# Shaping a nanobody against a GIY-YIG nuclease family protein

The target, a GIY-YIG nuclease family protein from Sphingomonadales: MEKGGWVYIMANRYRGGMYVGVSADLIRRVHRHRTGEGSAHVAERDKTMLVYAERHEEIEQAIVREKRIKRWRREWKFALIEEENPDWRDLWEVWFSKE

The starting nanobody: EVQLVESGGGVVQPGGSLRLSCAASGFTFSIDSMYWYRQAAGIERELIASISSGGTTEYVDSVKGRFTISRDNSENTMYLQMNSLRAEDTGLYYCAAFEIITRGVITRATLYWGQGTLVTVSS

The site on the target combines hydrophobic side chains, including Trp6, Ile27, Leu91, Trp95 and Phe96, with charged ones such as Asp25, Arg28, Arg55 and Glu84. All structures and effects on binding described here are computed, not measured.

Numbering runs sequentially along each chain and follows no antibody scheme. Each variant is made from the best nanobody so far, called the template, and compared with it.

## CDR3 and its neighbouring loops

What does A109V+L111I do, given that Ala109 rests on the target's Trp6, and Leu111 on its Trp95 and Phe96? The variant ranks worse and has no reliable modelled pose. Both new side chains branch close to the backbone, which may fit poorly against these rings.

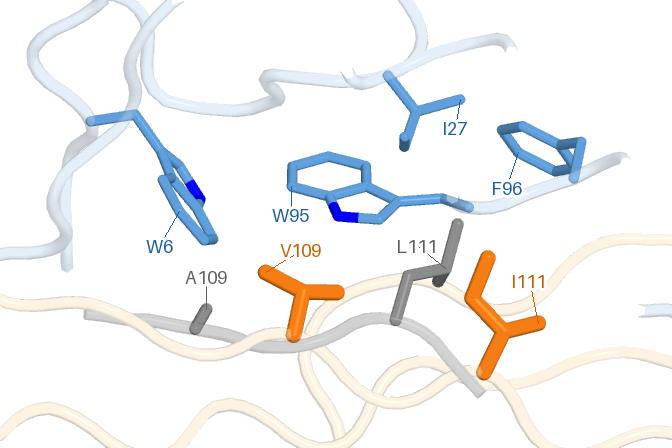
A109V+L111I beside target Trp6, Trp95 and Phe96, with old side chains gray, new ones orange and target residues blue. In every panel, a dashed line is a polar contact in that particular model; the description keeps to bonds found in a majority of the models.

How does G54A+R108Y fare, when Gly54 grazes the target's Met1 and Arg108 forms a salt bridge with its Glu84? Predicted affinity is about the same, and the template stays. The salt bridge may be dispensable, though the pose is too uncertain to show what replaces it.

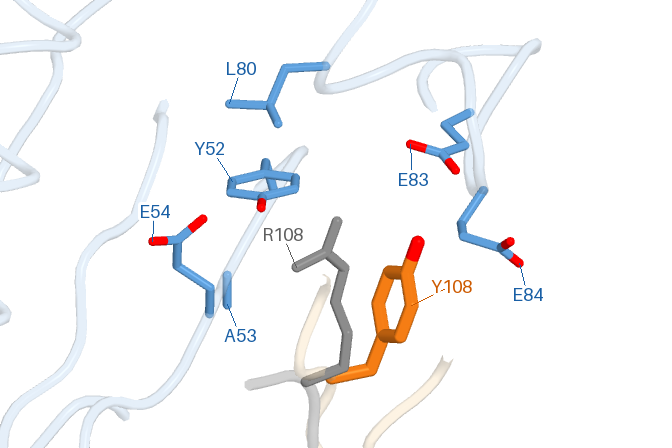
R108Y near target Tyr52, Glu83 and Glu84.

What about D32N+Y35V+R103L? Asp32 pairs with the target's Arg55, Tyr35 lies against its Ile27, and Arg103 has no steady partner. This combination ranks lower and cannot be placed confidently. Losing either the charge pair or the aromatic ring could be responsible.

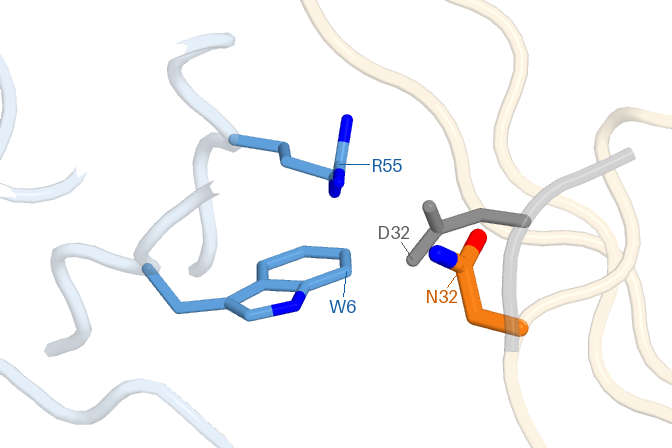
D32N beside target Trp6 and Arg55.

What comes of F98L+R108G+A109P? Phe98 touches target Ile27 and Trp95, while Arg108 and Ala109 meet target Glu84 and Trp6, respectively. The ranking hardly moves, so nothing is kept. In a shifted pose, Pro109 reaches both target tryptophans, Leu98 retains only target Ile27, and Gly108 has no stable contact. Gains and losses may cancel.

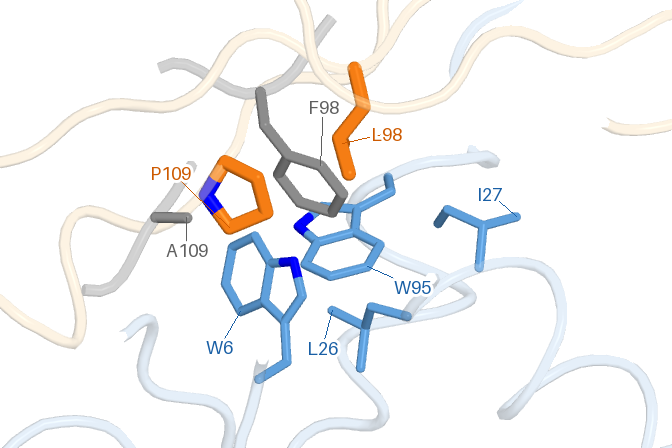
F98L+A109P among target Trp6, Ile27 and Trp95.

Where does F98Y+T107A+R108F land? Besides altering Phe98 and Arg108, it replaces Thr107, which hydrogen-bonds to the backbone of target Arg55. Predicted affinity is lower. Without a dependable pose, the cost of lost polar contacts cannot be told from that of a hydroxyl added near hydrophobic residues.

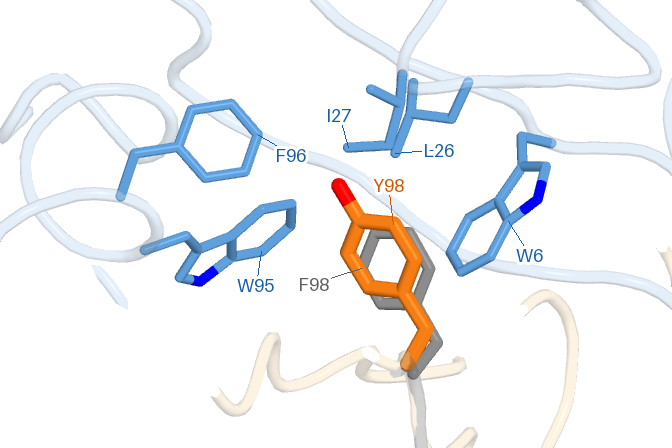
F98Y in superimposed designs, near target Trp6, Ile27 and Trp95.

What happens with R108L+A109P, which replaces the arginine paired with target Glu84 and the alanine on target Trp6? It ranks better and becomes the template. Leu108 lies against the target's Glu84 and Leu91. Pro109 contacts target Trp6, Ala53 and Trp95, and its backbone hydrogen-bonds to that Trp95. Elsewhere, Thr56 gains a hydrogen bond to target Glu2, and Glu58 a salt bridge to target Arg32. Broader nonpolar packing and a stiffer loop are plausible reasons, with credit going to the pair.

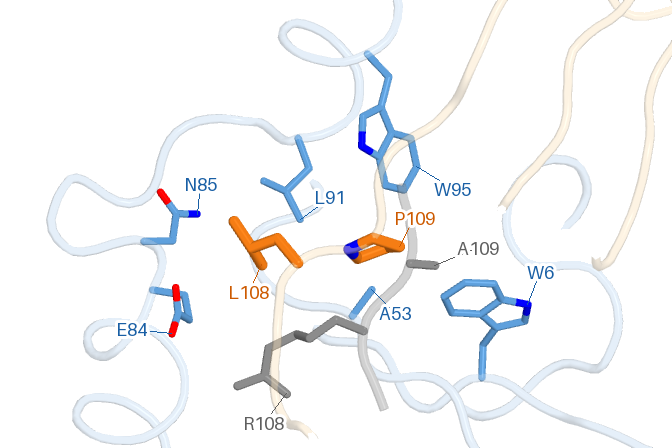
R108L+A109P in superimposed designs, with target Trp6, Glu84, Leu91 and Trp95.

## The aromatic patch and its rim

Does F98L+V105P matter, with Phe98 now touching target Trp6, Ile27 and Trp95, and Val105 lacking a regular partner? The variant ranks level with the template and is set aside. Leu98 keeps both tryptophan contacts and Pro105 stays free, suggesting that position 98 can manage without a ring.

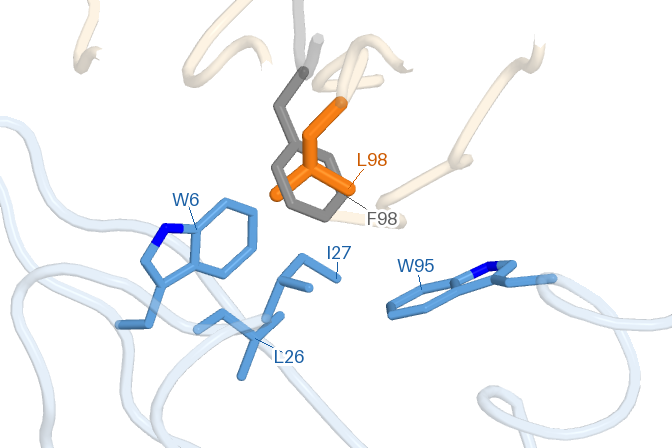
F98L facing target Trp6, Leu26, Ile27 and Trp95.

What does I106P do alone, where the isoleucine only brushes target Glu54? It ranks worse. Pro106 skims the target's Tyr52, Glu54 and Glu84, and Thr56 loses its bond to target Glu2. Such faint contacts offer no clear explanation.

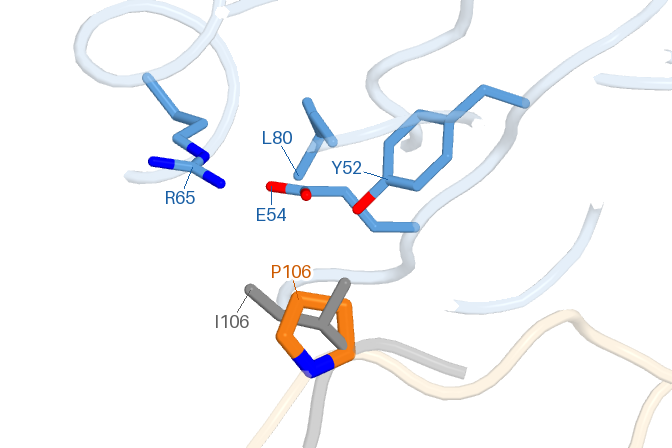
I106P near target Tyr52, Glu54, Arg65 and Leu80.

And T56S+F98L+V105P, which changes the threonine bonded to target Glu2 along with the ring on the aromatic patch and the free valine? Predicted affinity is essentially unchanged, and the template remains. Ser56 loses the bond and Leu98 touches only target Trp6, so that rim hydrogen bond seems to count for little.

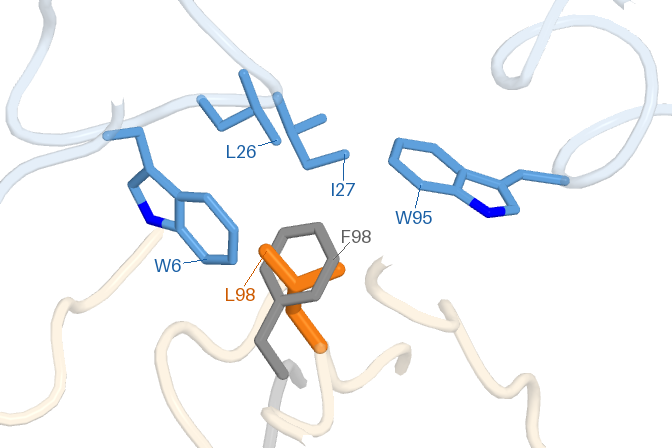
F98L with target Trp6, Leu26, Ile27 and Trp95.

What is the effect of L111Y, at the leucine lying against target Trp95 and Phe96? Predicted affinity is far lower, and no trustworthy pose emerges. This single mutation suggests that the space suits leucine but not a larger ring with a polar tip.

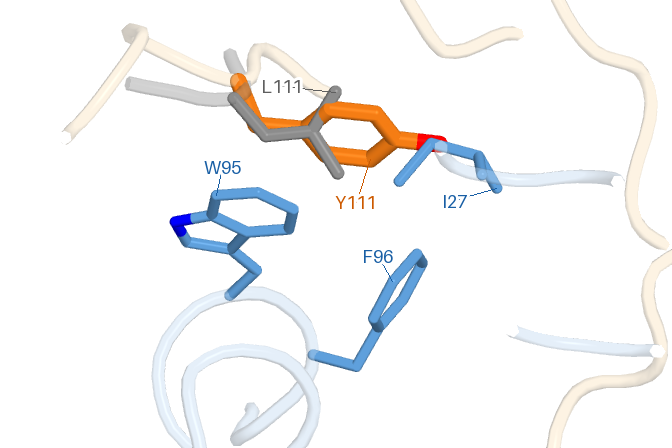
L111Y beside target Ile27, Trp95 and Phe96.

How does S53R+F98L+I106P compare? Ser53 has no steady contact, Phe98 sits on target Trp6, Ile27 and Trp95, and Ile106 grazes target Glu54. The variant ranks far better, and all three mutations carry forward. Leu98 meets target Trp6 and Ile27, while Pro106 just reaches target Glu84. Asp32 gains a hydrogen bond to target Trp6, and framework Tyr37 bonds to and rests against target His31, although Ser50 and Glu58 lose their links to target Asp25 and Arg32.

Arg53 lies near the target's Arg55, a like-charge pairing that does not explain the gain. Since I106P alone ranks worse, the mutations may act together to reseat the binder.

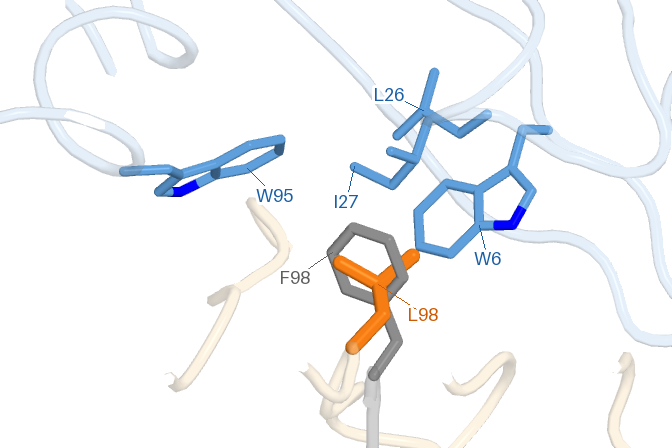
F98L amid target Trp6, Leu26, Ile27 and Trp95.

## Along CDR3 and CDR1

What follows from I100G+T102I+L108G? Ile100 leans on target Arg55, Thr102 brushes target Glu57, and Leu108 nestles among target Tyr52, Glu84, Asn85 and Leu91. The result ranks far lower. All three new residues make only glancing contacts, and the framework loses its hold on target His31. The glycines probably remove packing and loosen the loop.

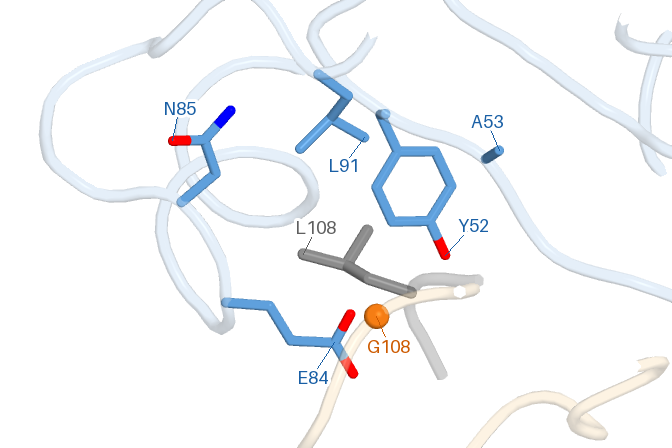
L108G among target Tyr52, Glu84, Asn85 and Leu91.

What of Y35L+V105D, where Tyr35 hydrogen-bonds to target Asp25 and touches target Ile27, and Val105 is unengaged? It ranks far worse, with an uncertain pose. Leucine cannot supply the tyrosine's hydrogen bond, though the added negative charge may also contribute.

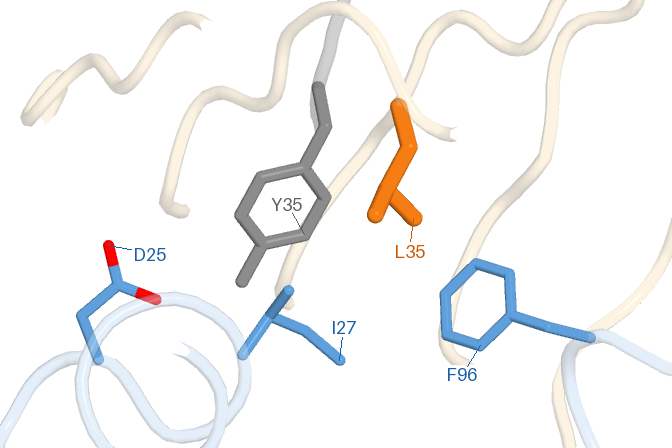
Y35L near target Asp25, Ile27 and Phe96.

How does L98V+L111Y do, with Leu98 on target Trp6 and Ile27, and Leu111 on target Ile27, Trp95 and Phe96? Predicted affinity is much lower, and the binder's placement is unresolved. Given its effect alone, L111Y could account for this, leaving the role of Val98 unknown.

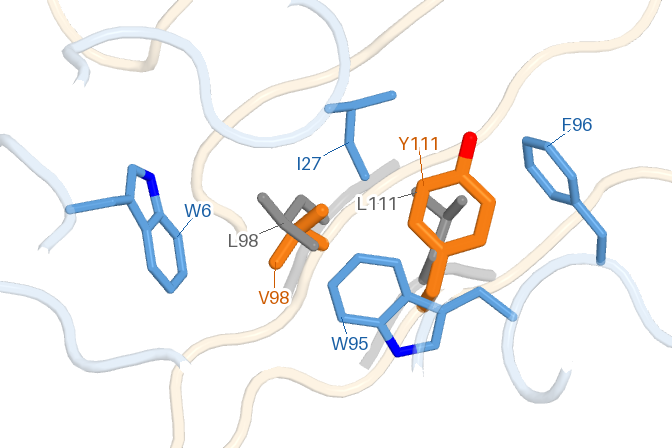
L98V+L111Y with target Trp6, Ile27, Trp95 and Phe96.

What does I101P change, at an isoleucine with no lasting target contact? The variant ranks higher and takes over as the template. Pro101 now rests on target Trp6, as does Asp32. Proline may both add a surface for the indole ring and steady the loop.

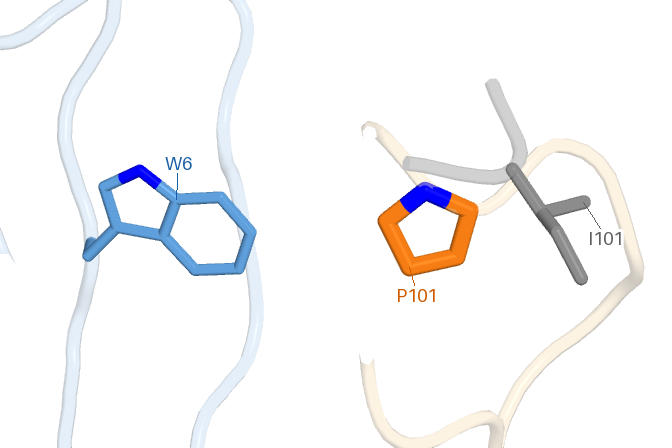
I101P next to target Trp6.

What if L108R restores arginine in place of the leucine among target Tyr52, Glu84, Asn85 and Leu91? This ranks far worse. Arg108 touches target Leu91 and bonds to the backbone of target Glu84, without the original salt bridge. Tyr37 leaves target His31, Asp32 no longer packs against target Trp6, and Arg45 approaches the like-charged target Lys98. The lone mutation suggests that a compact nonpolar residue here helps seat the wider interface.

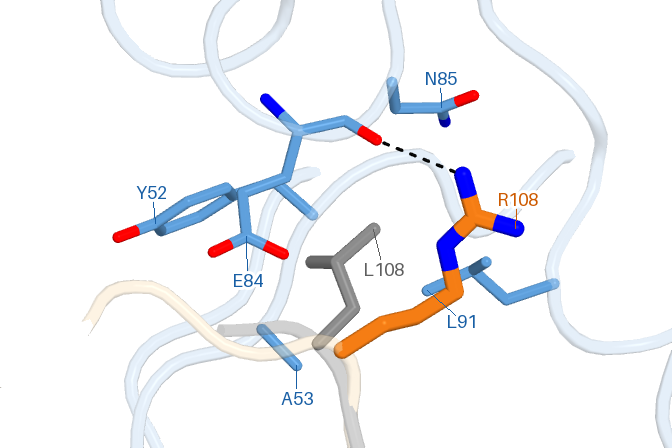
L108R beside target Tyr52, Glu84, Asn85 and Leu91.

How does D32W+L108Y turn out, replacing that same leucine and the aspartate that bonds to target Trp6 and Arg55? Predicted affinity is far lower, with no reliable pose to inspect. Tryptophan cannot keep the salt bridge, and either large ring may crowd the site.

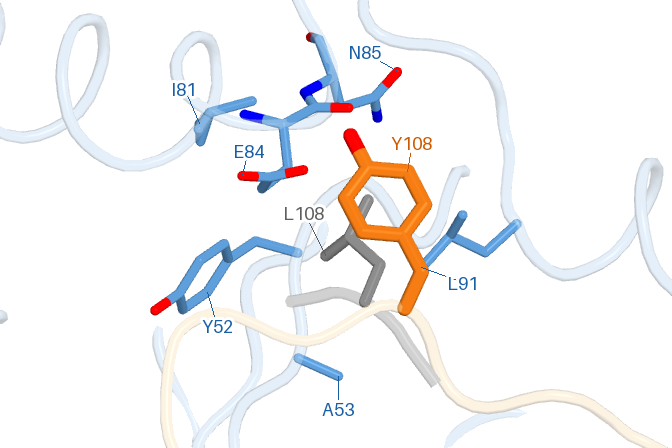
L108Y near target Tyr52, Ile81, Glu84 and Leu91.

## The whole interface

The best design carries S53R+F98L+I101P+I106P+R108L+A109P. It ranks far better than the starting nanobody, and its interface is predicted with confidence.

Its sequence: EVQLVESGGGVVQPGGSLRLSCAASGFTFSIDSMYWYRQAAGIERELIASISRGGTTEYVDSVKGRFTISRDNSENTMYLQMNSLRAEDTGLYYCAALEIPTRGVPTLPTLYWGQGTLVTVSS

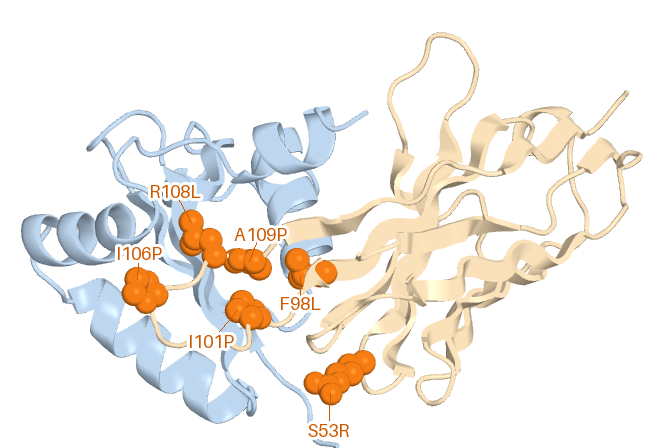
The whole complex, with the target pale blue, the binder pale orange and the side chains that differ from the start as orange spheres.

What does this target want from a binder? The predictions favor moderately sized nonpolar side chains in CDR3. Leu108 fits between target Tyr52, Glu84, Asn85 and Leu91, while Leu111 covers target Ile27, Trp95 and Phe96. Pro101, Pro109 and Leu98 gather around target Trp6. Single mutations support Pro101, Leu108 and Leu111, whereas Arg53, Leu98, Pro106 and Pro109 are favored only in combinations.

Around this core, the best model has polar partners: Asp32 for target Trp6 and Arg55, Tyr35 for target Asp25, and Tyr37 for target His31. Framework Tyr37 and Trp113 also lie against target Phe96. The predictions disfavor tyrosine at binder position 111 and a return to arginine at 108. Less directly, they argue against stripping packed CDR3 residues down to glycine or giving up the polar bonds of Asp32 and Tyr35.